The target is a polyketide cyclase/dehydrase, or possibly one domain of that protein. Its binding site is assembled from helices, strands and loops, and mixes hydrophobic side chains with polar and acidic ones.

Target sequence: MPTESRHLTVSIERPADRVYAYVRDPAHLPEWAAGLAAGIRRERGEWVADSPMGRVLVRFVPVNEYGVLDHDVVLPDGTTTTNPVRVLADGADSEVVFTLRRQPGTTDEAFAADAEAITADLATLKRVLEAD

The starting binder is a nanobody: EVQLQASGGGLVQPGGSLRLSCAASGIIPSDYIMSWYRQAPGKQREVVATIYSSGYTMYQDSVEGRFTISRDMAKNTVYLQMNSLKPEDTAVYFCNAIVVSRFGVEYWGQGTQVTVSS

The predicted pose of the binder on its target:
């Protein structure tokens, strides 16, 4: 069966290359991703954060010219969640698209809570980037 | 609806043992990150033991070697076997389930009191 997905978006009144450059740096994640607010640090070439799910690794795809900001979150047991993310140019502005996929065993309530949390994070990202 | 029911607490002498149980309904525990937490009077709640969906386990340093987290798939139950109990293990113990997602949506059970005294 195809995985259920929701595509959550935000419009940001900044050029796509500025949005991309900000988001691709994992050091900025605590500034807009509430689940990583306790911080993220570099250890032995990996980006590491403490979270309710334990000590997690955050891995972005290589820097690219296509606005791809996909990243993996790796749990202590090796379980990996992939978060597809895109920055799309909209003239002088940008649209960020976050694809939320339902994980196996996720209830409707938990899936909706994830969607609300991502929507809030995207709103924070907009506020941070638009505050100059 | 997810419900977690913790039980098995009580009064025990130092060096004794207890087994805590966390009966789960509305979830299959092997699909979640399951943890036991404890909160002593005047202290912050702290994680004691965790079992991941893969079966991988982690323990707080002070309990490693004495406590064992496990699950029984037939009974939808997570256990904390506590051996060689010490007065410092006195606390309210809570079970917790986390959905593996970007933010880890959490569910909590009611606490069960463990008291270790002579």
């Amino acid at each position: 069966m195809p995985t259920e997905s929701r595509h959550l978006t935000v419009s940001i009144e900044r050029p796509a290359d500025r949005v991309y450059a900000y988001v691709r740096d994992p050091a900025h994640l605590p500034e807009w991703a509430a689940g990583l607010a306790a911080g993220i640090r570099r250890e032995r070439g990996e980006w590491v954060a403490d979270s309710p799910m334990g000590r997690v690794l955050v891995r972005f795809v290589p820097v690219n010219e296509y606005g791809v900001l996909d990243h993996d979150v790796v749990l202590p047991d090796g379980t990996t969640t992939t978060n597809p993310v895109r920055v799309l140019a909209d003239g002088a502005d940008s649209e960020v698209v976050f694809t939320l996929r339902r994980q196996p065993g996720t209830t409707d309530e938990a899936f909706a809570a994830d969607a609300e949390a991502i929507t809030a994070d995207l709103a924070t990202l907009k506020r941070v980037l638009e505050a100059d | 609806e997810v419900q977690l029911q913790a039980s098995g607490g009580g009064l025990v002498q130092p060096g004794g043992s207890l087994r805590l149980s966390c009966a789960a309904s509305g979830i299959i525990p092997s699909d979640y990150i399951m943890s036991w937490y404890r909160q002593a009077p005047g202290k912050q709640r702290e994680v004691v033991a965790t079992i991941y969906s893969s079966g991988y386990t982690m323990y707080q340093d002070s309990v490693e070697g004495r406590f064992t987290i496990s699950r029984d798939m037939a009974k939808n139950t997570v256990y904390l076997q506590m051996n060689s109990l010490k007065p410092e293990d006195t606390a309210v113990y809570f079970c917790n389930a986390i959905v593996v997602s970007r933010f880890g949506v959490e569910y909590w059970g009611q606490g069960t009191q463990v008291t270790v005294s002579s």

Numbering runs sequentially along each chain rather than by an antibody scheme. Every structure and binding effect here is computed, and none is measured. Each candidate is made by editing the best binder so far, called the incumbent, and is compared with it.

## Candidate 1: CDR2 and CDR3

Q: Suppose we change S to H at position 54, Y to K at 56, V to L at 100 and R to N at 102. Would this candidate beat the incumbent?

A: Probably not; it is predicted to fall far short. In the incumbent, S54 hydrogen-bonds to target D77, Y56 lies against target P76 and D77, V100 meets target L75, and R102 forms a salt bridge with target D121. The candidate has no reliable binding pose, and no single edit can be blamed.

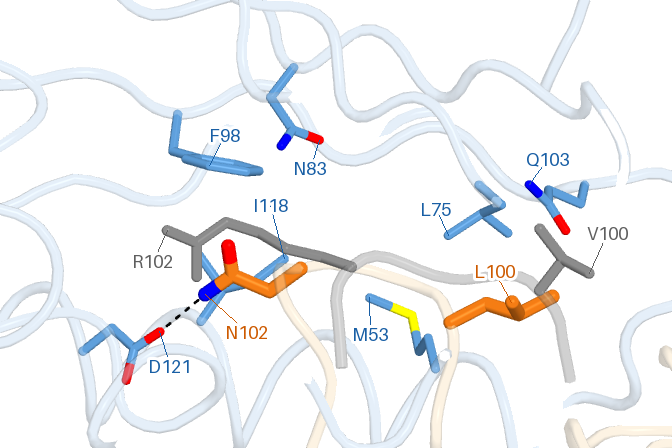
R to N at position 102 and V to L at 100 near target L75, F98 and D121, with old side chains gray, new ones orange and target residues blue. Throughout, dashed lines are the polar contacts of just the one model drawn; the text follows the consensus of the predictions, so the two can differ.

## Candidate 2: position 52

Q: Which direction does predicted binding move with Y to V at position 52?

A: Sharply downward. This CDR2 tyrosine hydrogen-bonds to the backbone of target M53 and rests on target P76 and D77. With valine, no dependable pose emerges, plausibly because it lacks both the reach and the hydroxyl.

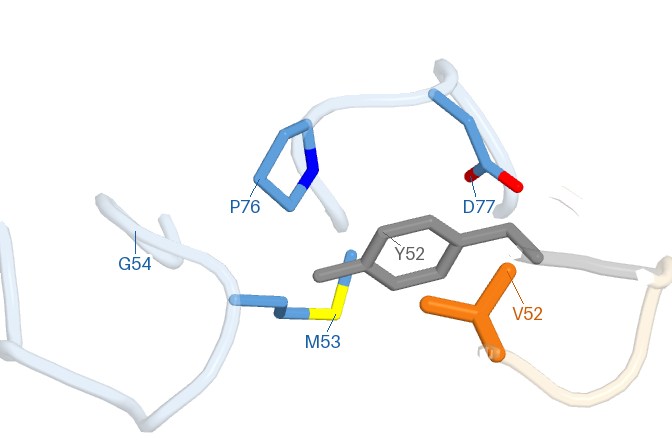
Y to V at position 52, with target M53, P76 and D77.

## Candidate 3: positions 52 to 54 and 107

Q: If I introduce Y to W at position 52, S to E at 53, S to T at 54 and Y to H at 107, does predicted binding go down?

A: Yes, steeply, and the pose becomes uncertain. The edits replace binder residues that hydrogen-bond to target M53, D77 and T107, and put an acid where S53 grazes the acidic target D77. Any of these could contribute.

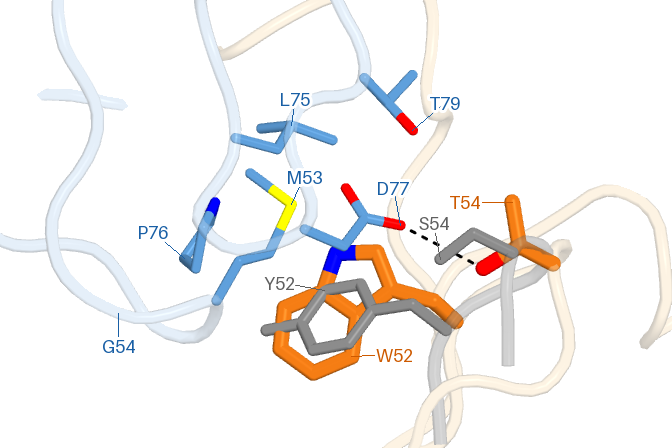
Y to W at position 52 and S to T at 54, with target M53, P76 and D77.

## Candidate 4: position 103

Q: Does F to Y at position 103 give the target a stronger partner?

A: Yes, a stronger one is predicted. In CDR3, F103 sits against target G35, A117, I118 and D121. Tyrosine keeps all but A117 and adds a hydrogen bond to D121. Its hydroxyl seems to suit a hydrophobic spot with a polar edge. This candidate becomes the incumbent.

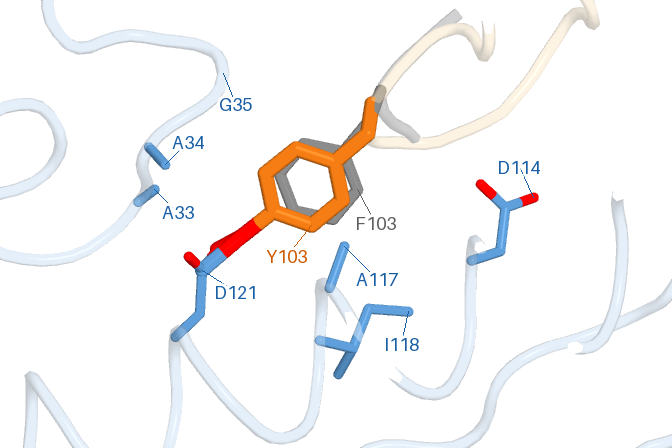
F to Y at position 103, with target G35, A117, I118 and D121.

## Candidate 5: position 31

Q: Assuming D to I at position 31 were built, would it beat the incumbent?

A: Probably not; it is expected to fall short. D31 in CDR1 touches target G105, whereas isoleucine finds no lasting contact. Binder Y32 also loses its hydrogen bond to the G105 backbone. New contacts from binder I98 to target M53, and from binder Y103 to target H71 and V73, apparently fail to compensate.

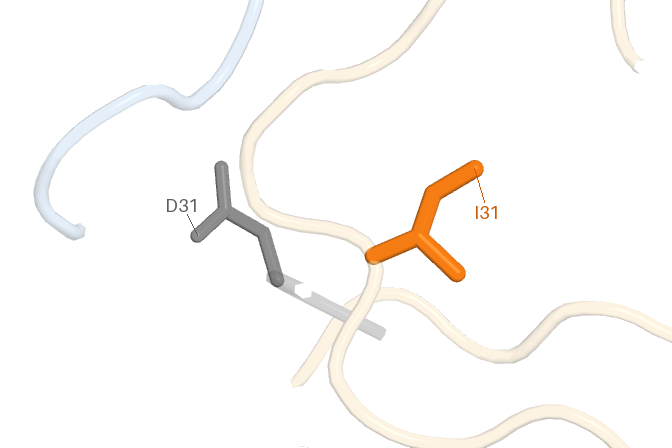
D to I at position 31, with the old binder laid onto the new pose and no target residue close enough to draw.

## Candidate 6: position 105

Q: Which way does predicted binding move with V to L at position 105?

A: It stays about flat. This CDR3 side chain moves along a target helix from A113 to E109 and A110. Binder S54 gains a backbone hydrogen bond to target D77, while binder E106 leaves target P52. The exchange looks even, and the incumbent stays.

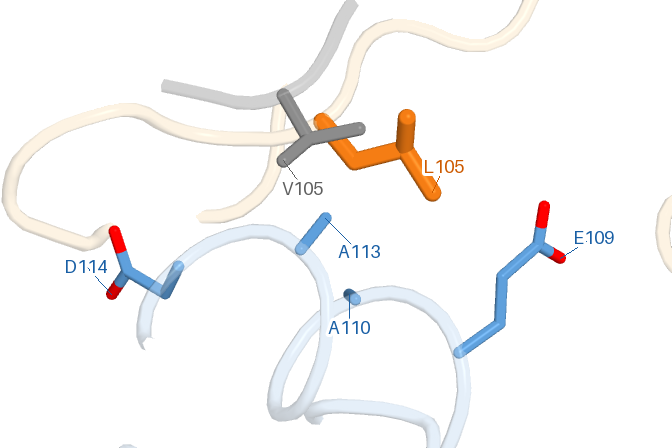
V to L at position 105, with target E109, A110 and A113.

## Candidate 7: position 52

Q: If I introduce Y to H at position 52, does predicted binding go down?

A: Yes, it drops a long way, with no trustworthy pose. Histidine is aromatic and can hydrogen-bond, but it is shorter than tyrosine. It may be unable to reach the target's M53 backbone while covering L75, P76 and D77.

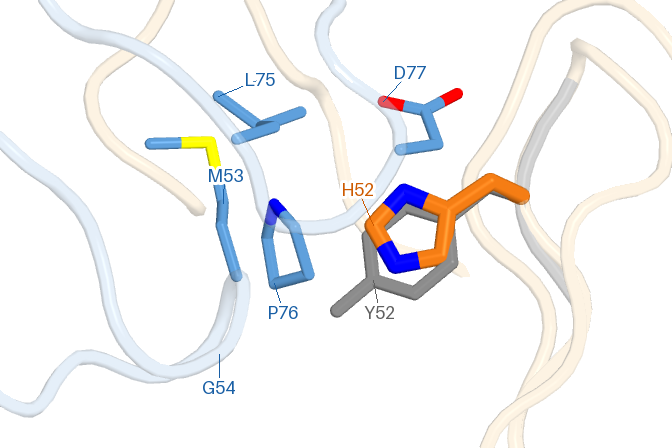
Y to H at position 52, laid onto the earlier pose, with target M53, L75, P76 and D77.

## Candidate 8: position 56

Q: Does Y to F at position 56 make a stronger partner than the incumbent?

A: No, the prediction is for an equivalent one, so the edit is not kept. Both rings lie against target P76 and D77. Aromatic rings pack well on proline, and the hydroxyl appears dispensable here.

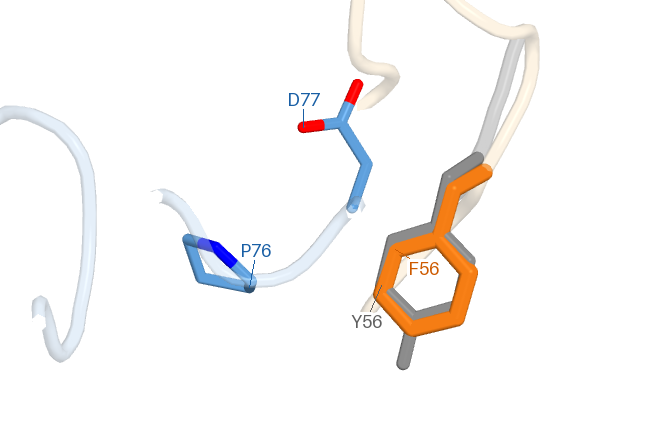
Y to F at position 56, with target P76 and D77.

## Candidate 9: all three CDRs

Q: Would a candidate with D to R at position 31, Y to P at 52, Y to P at 56 and I to V at 98 beat the incumbent?

A: Probably not; predicted binding is far weaker, and no pose is convincing. Both binder rings that cover target P76 and D77 are gone, and the residues touching target G105 and P52 change too. Losing Y52 could be enough, but the effects cannot be separated.

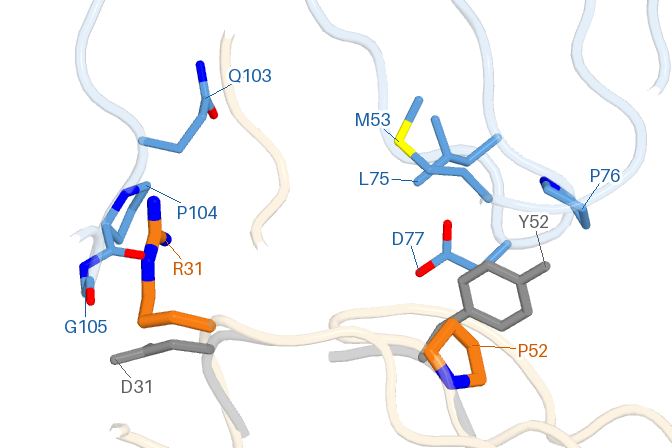
D to R at position 31 and Y to P at 52, laid onto the earlier pose, with target M53, P76, D77 and G105.

## Candidate 10: positions 31, 53, 102 and 105

Q: Where does predicted binding go with D to I at position 31, S to P at 53, R to G at 102 and V to L at 105?

A: Upward, and all four edits carry forward. I31 touches target G105 as aspartate did, P53 makes no steady contact, and L105 spans target A113 and A117. Glycine gives up arginine's hydrogen bond to target H71, its salt bridge to D121 and most of its packing on F98 and I118. Meanwhile, binder Y103 gains target L29 and W32, and binder I98 gains target M53, although binder Y32 loses its bond to target G105.

Removing arginine may let the tyrosine settle further in, but no candidate isolates that edit. The edits at 31 and 105 do not help individually, so context may matter.

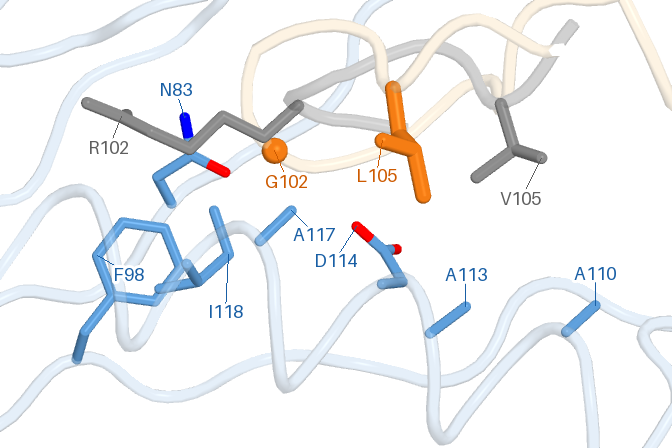
R to G at position 102 and V to L at 105, with target F98, A113, A117 and I118.

## Candidate 11: position 99

Q: If I introduce V to K at position 99, does predicted binding go down?

A: No, it holds about steady, and the incumbent remains. Valine in CDR3 simply touches target D114. Lysine forms a salt bridge with it and hydrogen-bonds to target Q103 and T106. However, binder I31 loses target G105, and binder L105 loses target A117. Those losses, plus the cost of stripping water from charged groups, may cancel the gain.

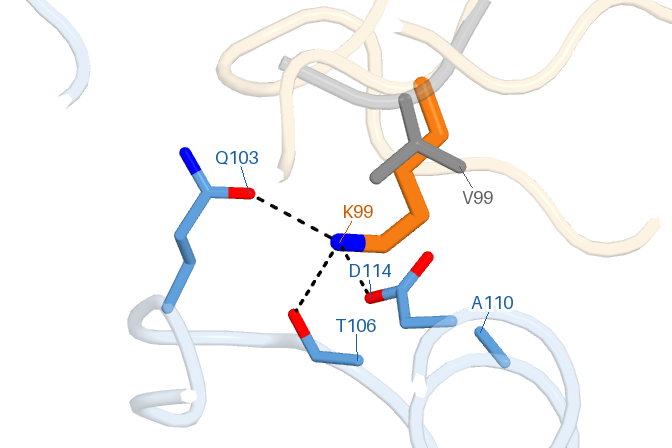
V to K at position 99, with target Q103, T106, A110 and D114.

## Candidate 12: position 106

Q: Does E to D at position 106 offer the target a stronger partner?

A: No, a weaker one is predicted. The CDR3 glutamate packs against target P52, while aspartate, one carbon shorter, only brushes it. The charge is unchanged, so reach probably makes the difference.

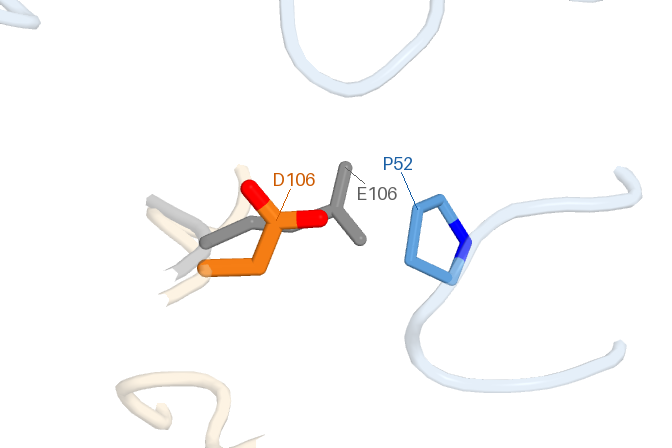
E to D at position 106, with target P52.

## Candidate 13: position 98

Q: Assuming I to V at position 98 were built, would it beat the incumbent?

A: Most likely, yes; predicted binding improves, and this becomes the incumbent. Both side chains touch target P52 and M53, so those contacts do not explain the gain. The smaller valine may simply fit more comfortably at the base of CDR3.

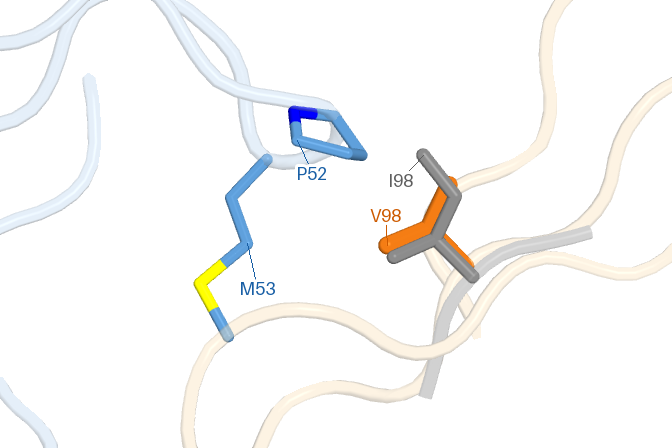
I to V at position 98, with target P52 and M53.

## Candidate 14: position 52

Q: Which direction does predicted binding move with Y to K at position 52?

A: Far downward, leaving no credible pose. Lysine could in principle pair with target D77, but it has no flat ring to lay over target L75 and P76. Together with the valine and histidine results, this suggests that the site needs tyrosine's combination of shape and hydroxyl placement.

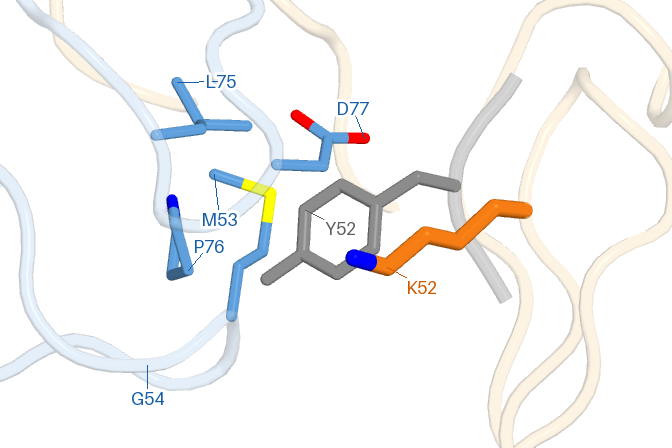
Y to K at position 52, with target M53, L75, P76 and D77.

## Candidate 15: position 103

Q: If I introduce Y to F at position 103, does predicted binding go down?

A: Yes, it drops. In this incumbent, Y103 nestles among target W32, A33, G35, L36, F98 and I118 and hydrogen-bonds to target H71. Phenylalanine keeps much of the packing and adds target L29, but loses G35 and H71. As in candidate 4, the hydroxyl appears valuable, though its partner differs.

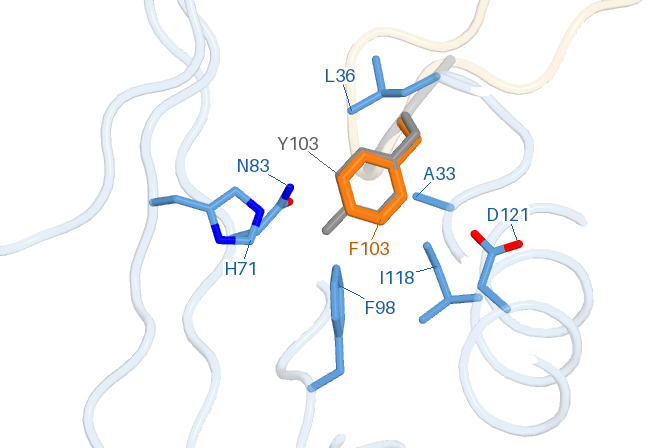
Y to F at position 103, with target A33, L36, H71, F98 and I118.

## Candidate 16: position 28

Q: Does I to L at position 28 make a stronger partner than the incumbent?

A: No, the two are predicted to be about equal, and the edit is set aside. The CDR1 contact with target G105 becomes faint, while target D114 trades packing with binder V99 for a hydrogen bond from binder S101. The exact shape at 28 seems to matter little.

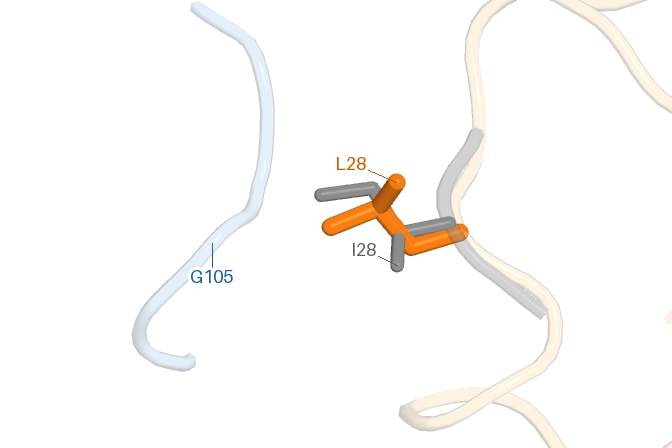
I to L at position 28, with target G105.

## Candidate 17: position 104

Q: Would G to A at position 104 beat the incumbent?

A: Probably not; it is predicted to fall far short. Glycine only skims target P52 and M53. Alanine packs against M53, but binder V98 loses that contact, V99 loses target D114, and I31 loses its backbone hydrogen bond to target Q103. New contacts from binder V100 and S101 do not make up for this. The methyl may crowd the interface or disfavor a CDR3 bend that glycine allows.

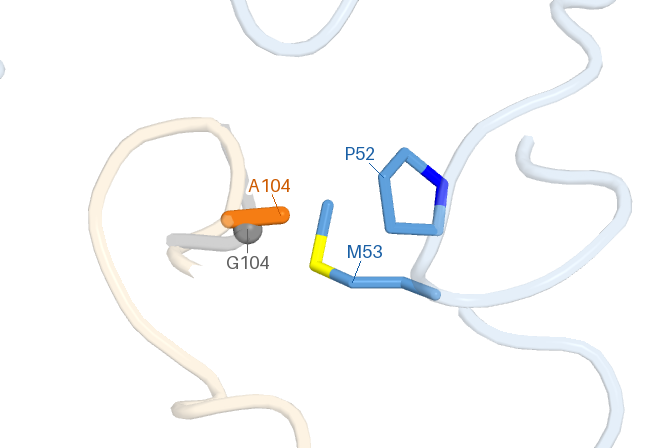
G to A at position 104, with target P52 and M53.

## Candidate 18: positions 31, 56, 98 and 103

Q: Where does predicted binding go with I to N at position 31, Y to G at 56, V to I at 98 and Y to F at 103?

A: Steeply downward. N31 hydrogen-bonds to the target's P104 backbone instead of Q103, G56 gives up target P76 and D77, and I98 still touches target P52 and M53. F103 lacks the hydrogen bond to target H71 and loses target W32, F98 and I118. Isoleucine at 98 and phenylalanine at 103 each fare worse in single comparisons, but their shares of this drop are unknown.

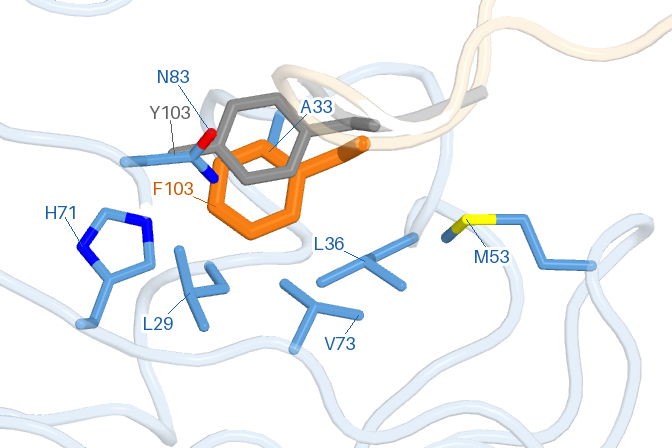
Y to F at position 103, with target L29, A33, L36, H71 and V73.

## The final design

The best design is candidate 13: EVQLQASGGGLVQPGGSLRLSCAASGIIPSIYIMSWYRQAPGKQREVVATIYPSGYTMYQDSVEGRFTISRDMAKNTVYLQMNSLKPEDTAVYFCNAVVVSGYGLEYWGQGTQVTVSS

It carries D to I at position 31, S to P at 53, I to V at 98, R to G at 102, F to Y at 103 and V to L at 105. It is predicted to bind far better than the starting nanobody, with a confidently modelled interface.

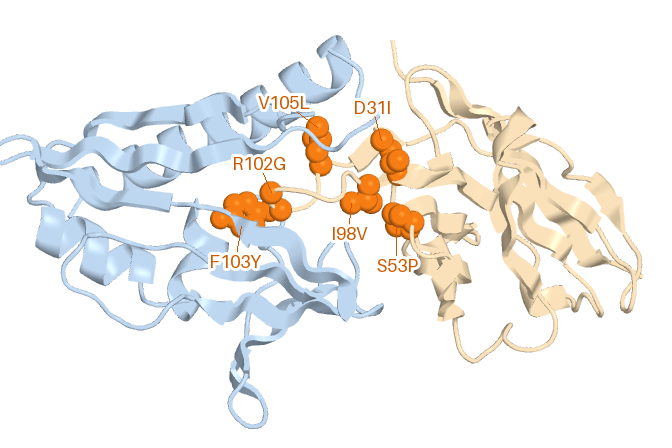
The final complex, with the target pale blue, the binder pale orange and side chains that differ from the start as orange spheres.

## What this target wants

The predictions favor two binder tyrosines as anchors. Y52 covers the target's L75 to D77 stretch and hydrogen-bonds to its M53 backbone. Y103 fills the hydrophobic pocket around target W32, L36, F98 and I118, with a polar partner for its hydroxyl.

Around them, the predictions favor an aromatic ring at binder position 56, either Y or F, against target P76. Facing target P52 and M53, they prefer a compact valine at 98, glycine at 104 and glutamate's reach at 106. Binder I31, P53, G102 and L105 are supported only as a set, while positions 28, 99 and 105 tolerate the substitutions tried.

The edits to avoid, on these predictions, are replacing Y52, removing the hydroxyl at 103, adding bulk at 104 and shortening 106. Extra salt bridges are no guarantee: adding one at 99 brings no predicted gain, and the best design does without the original one at 102.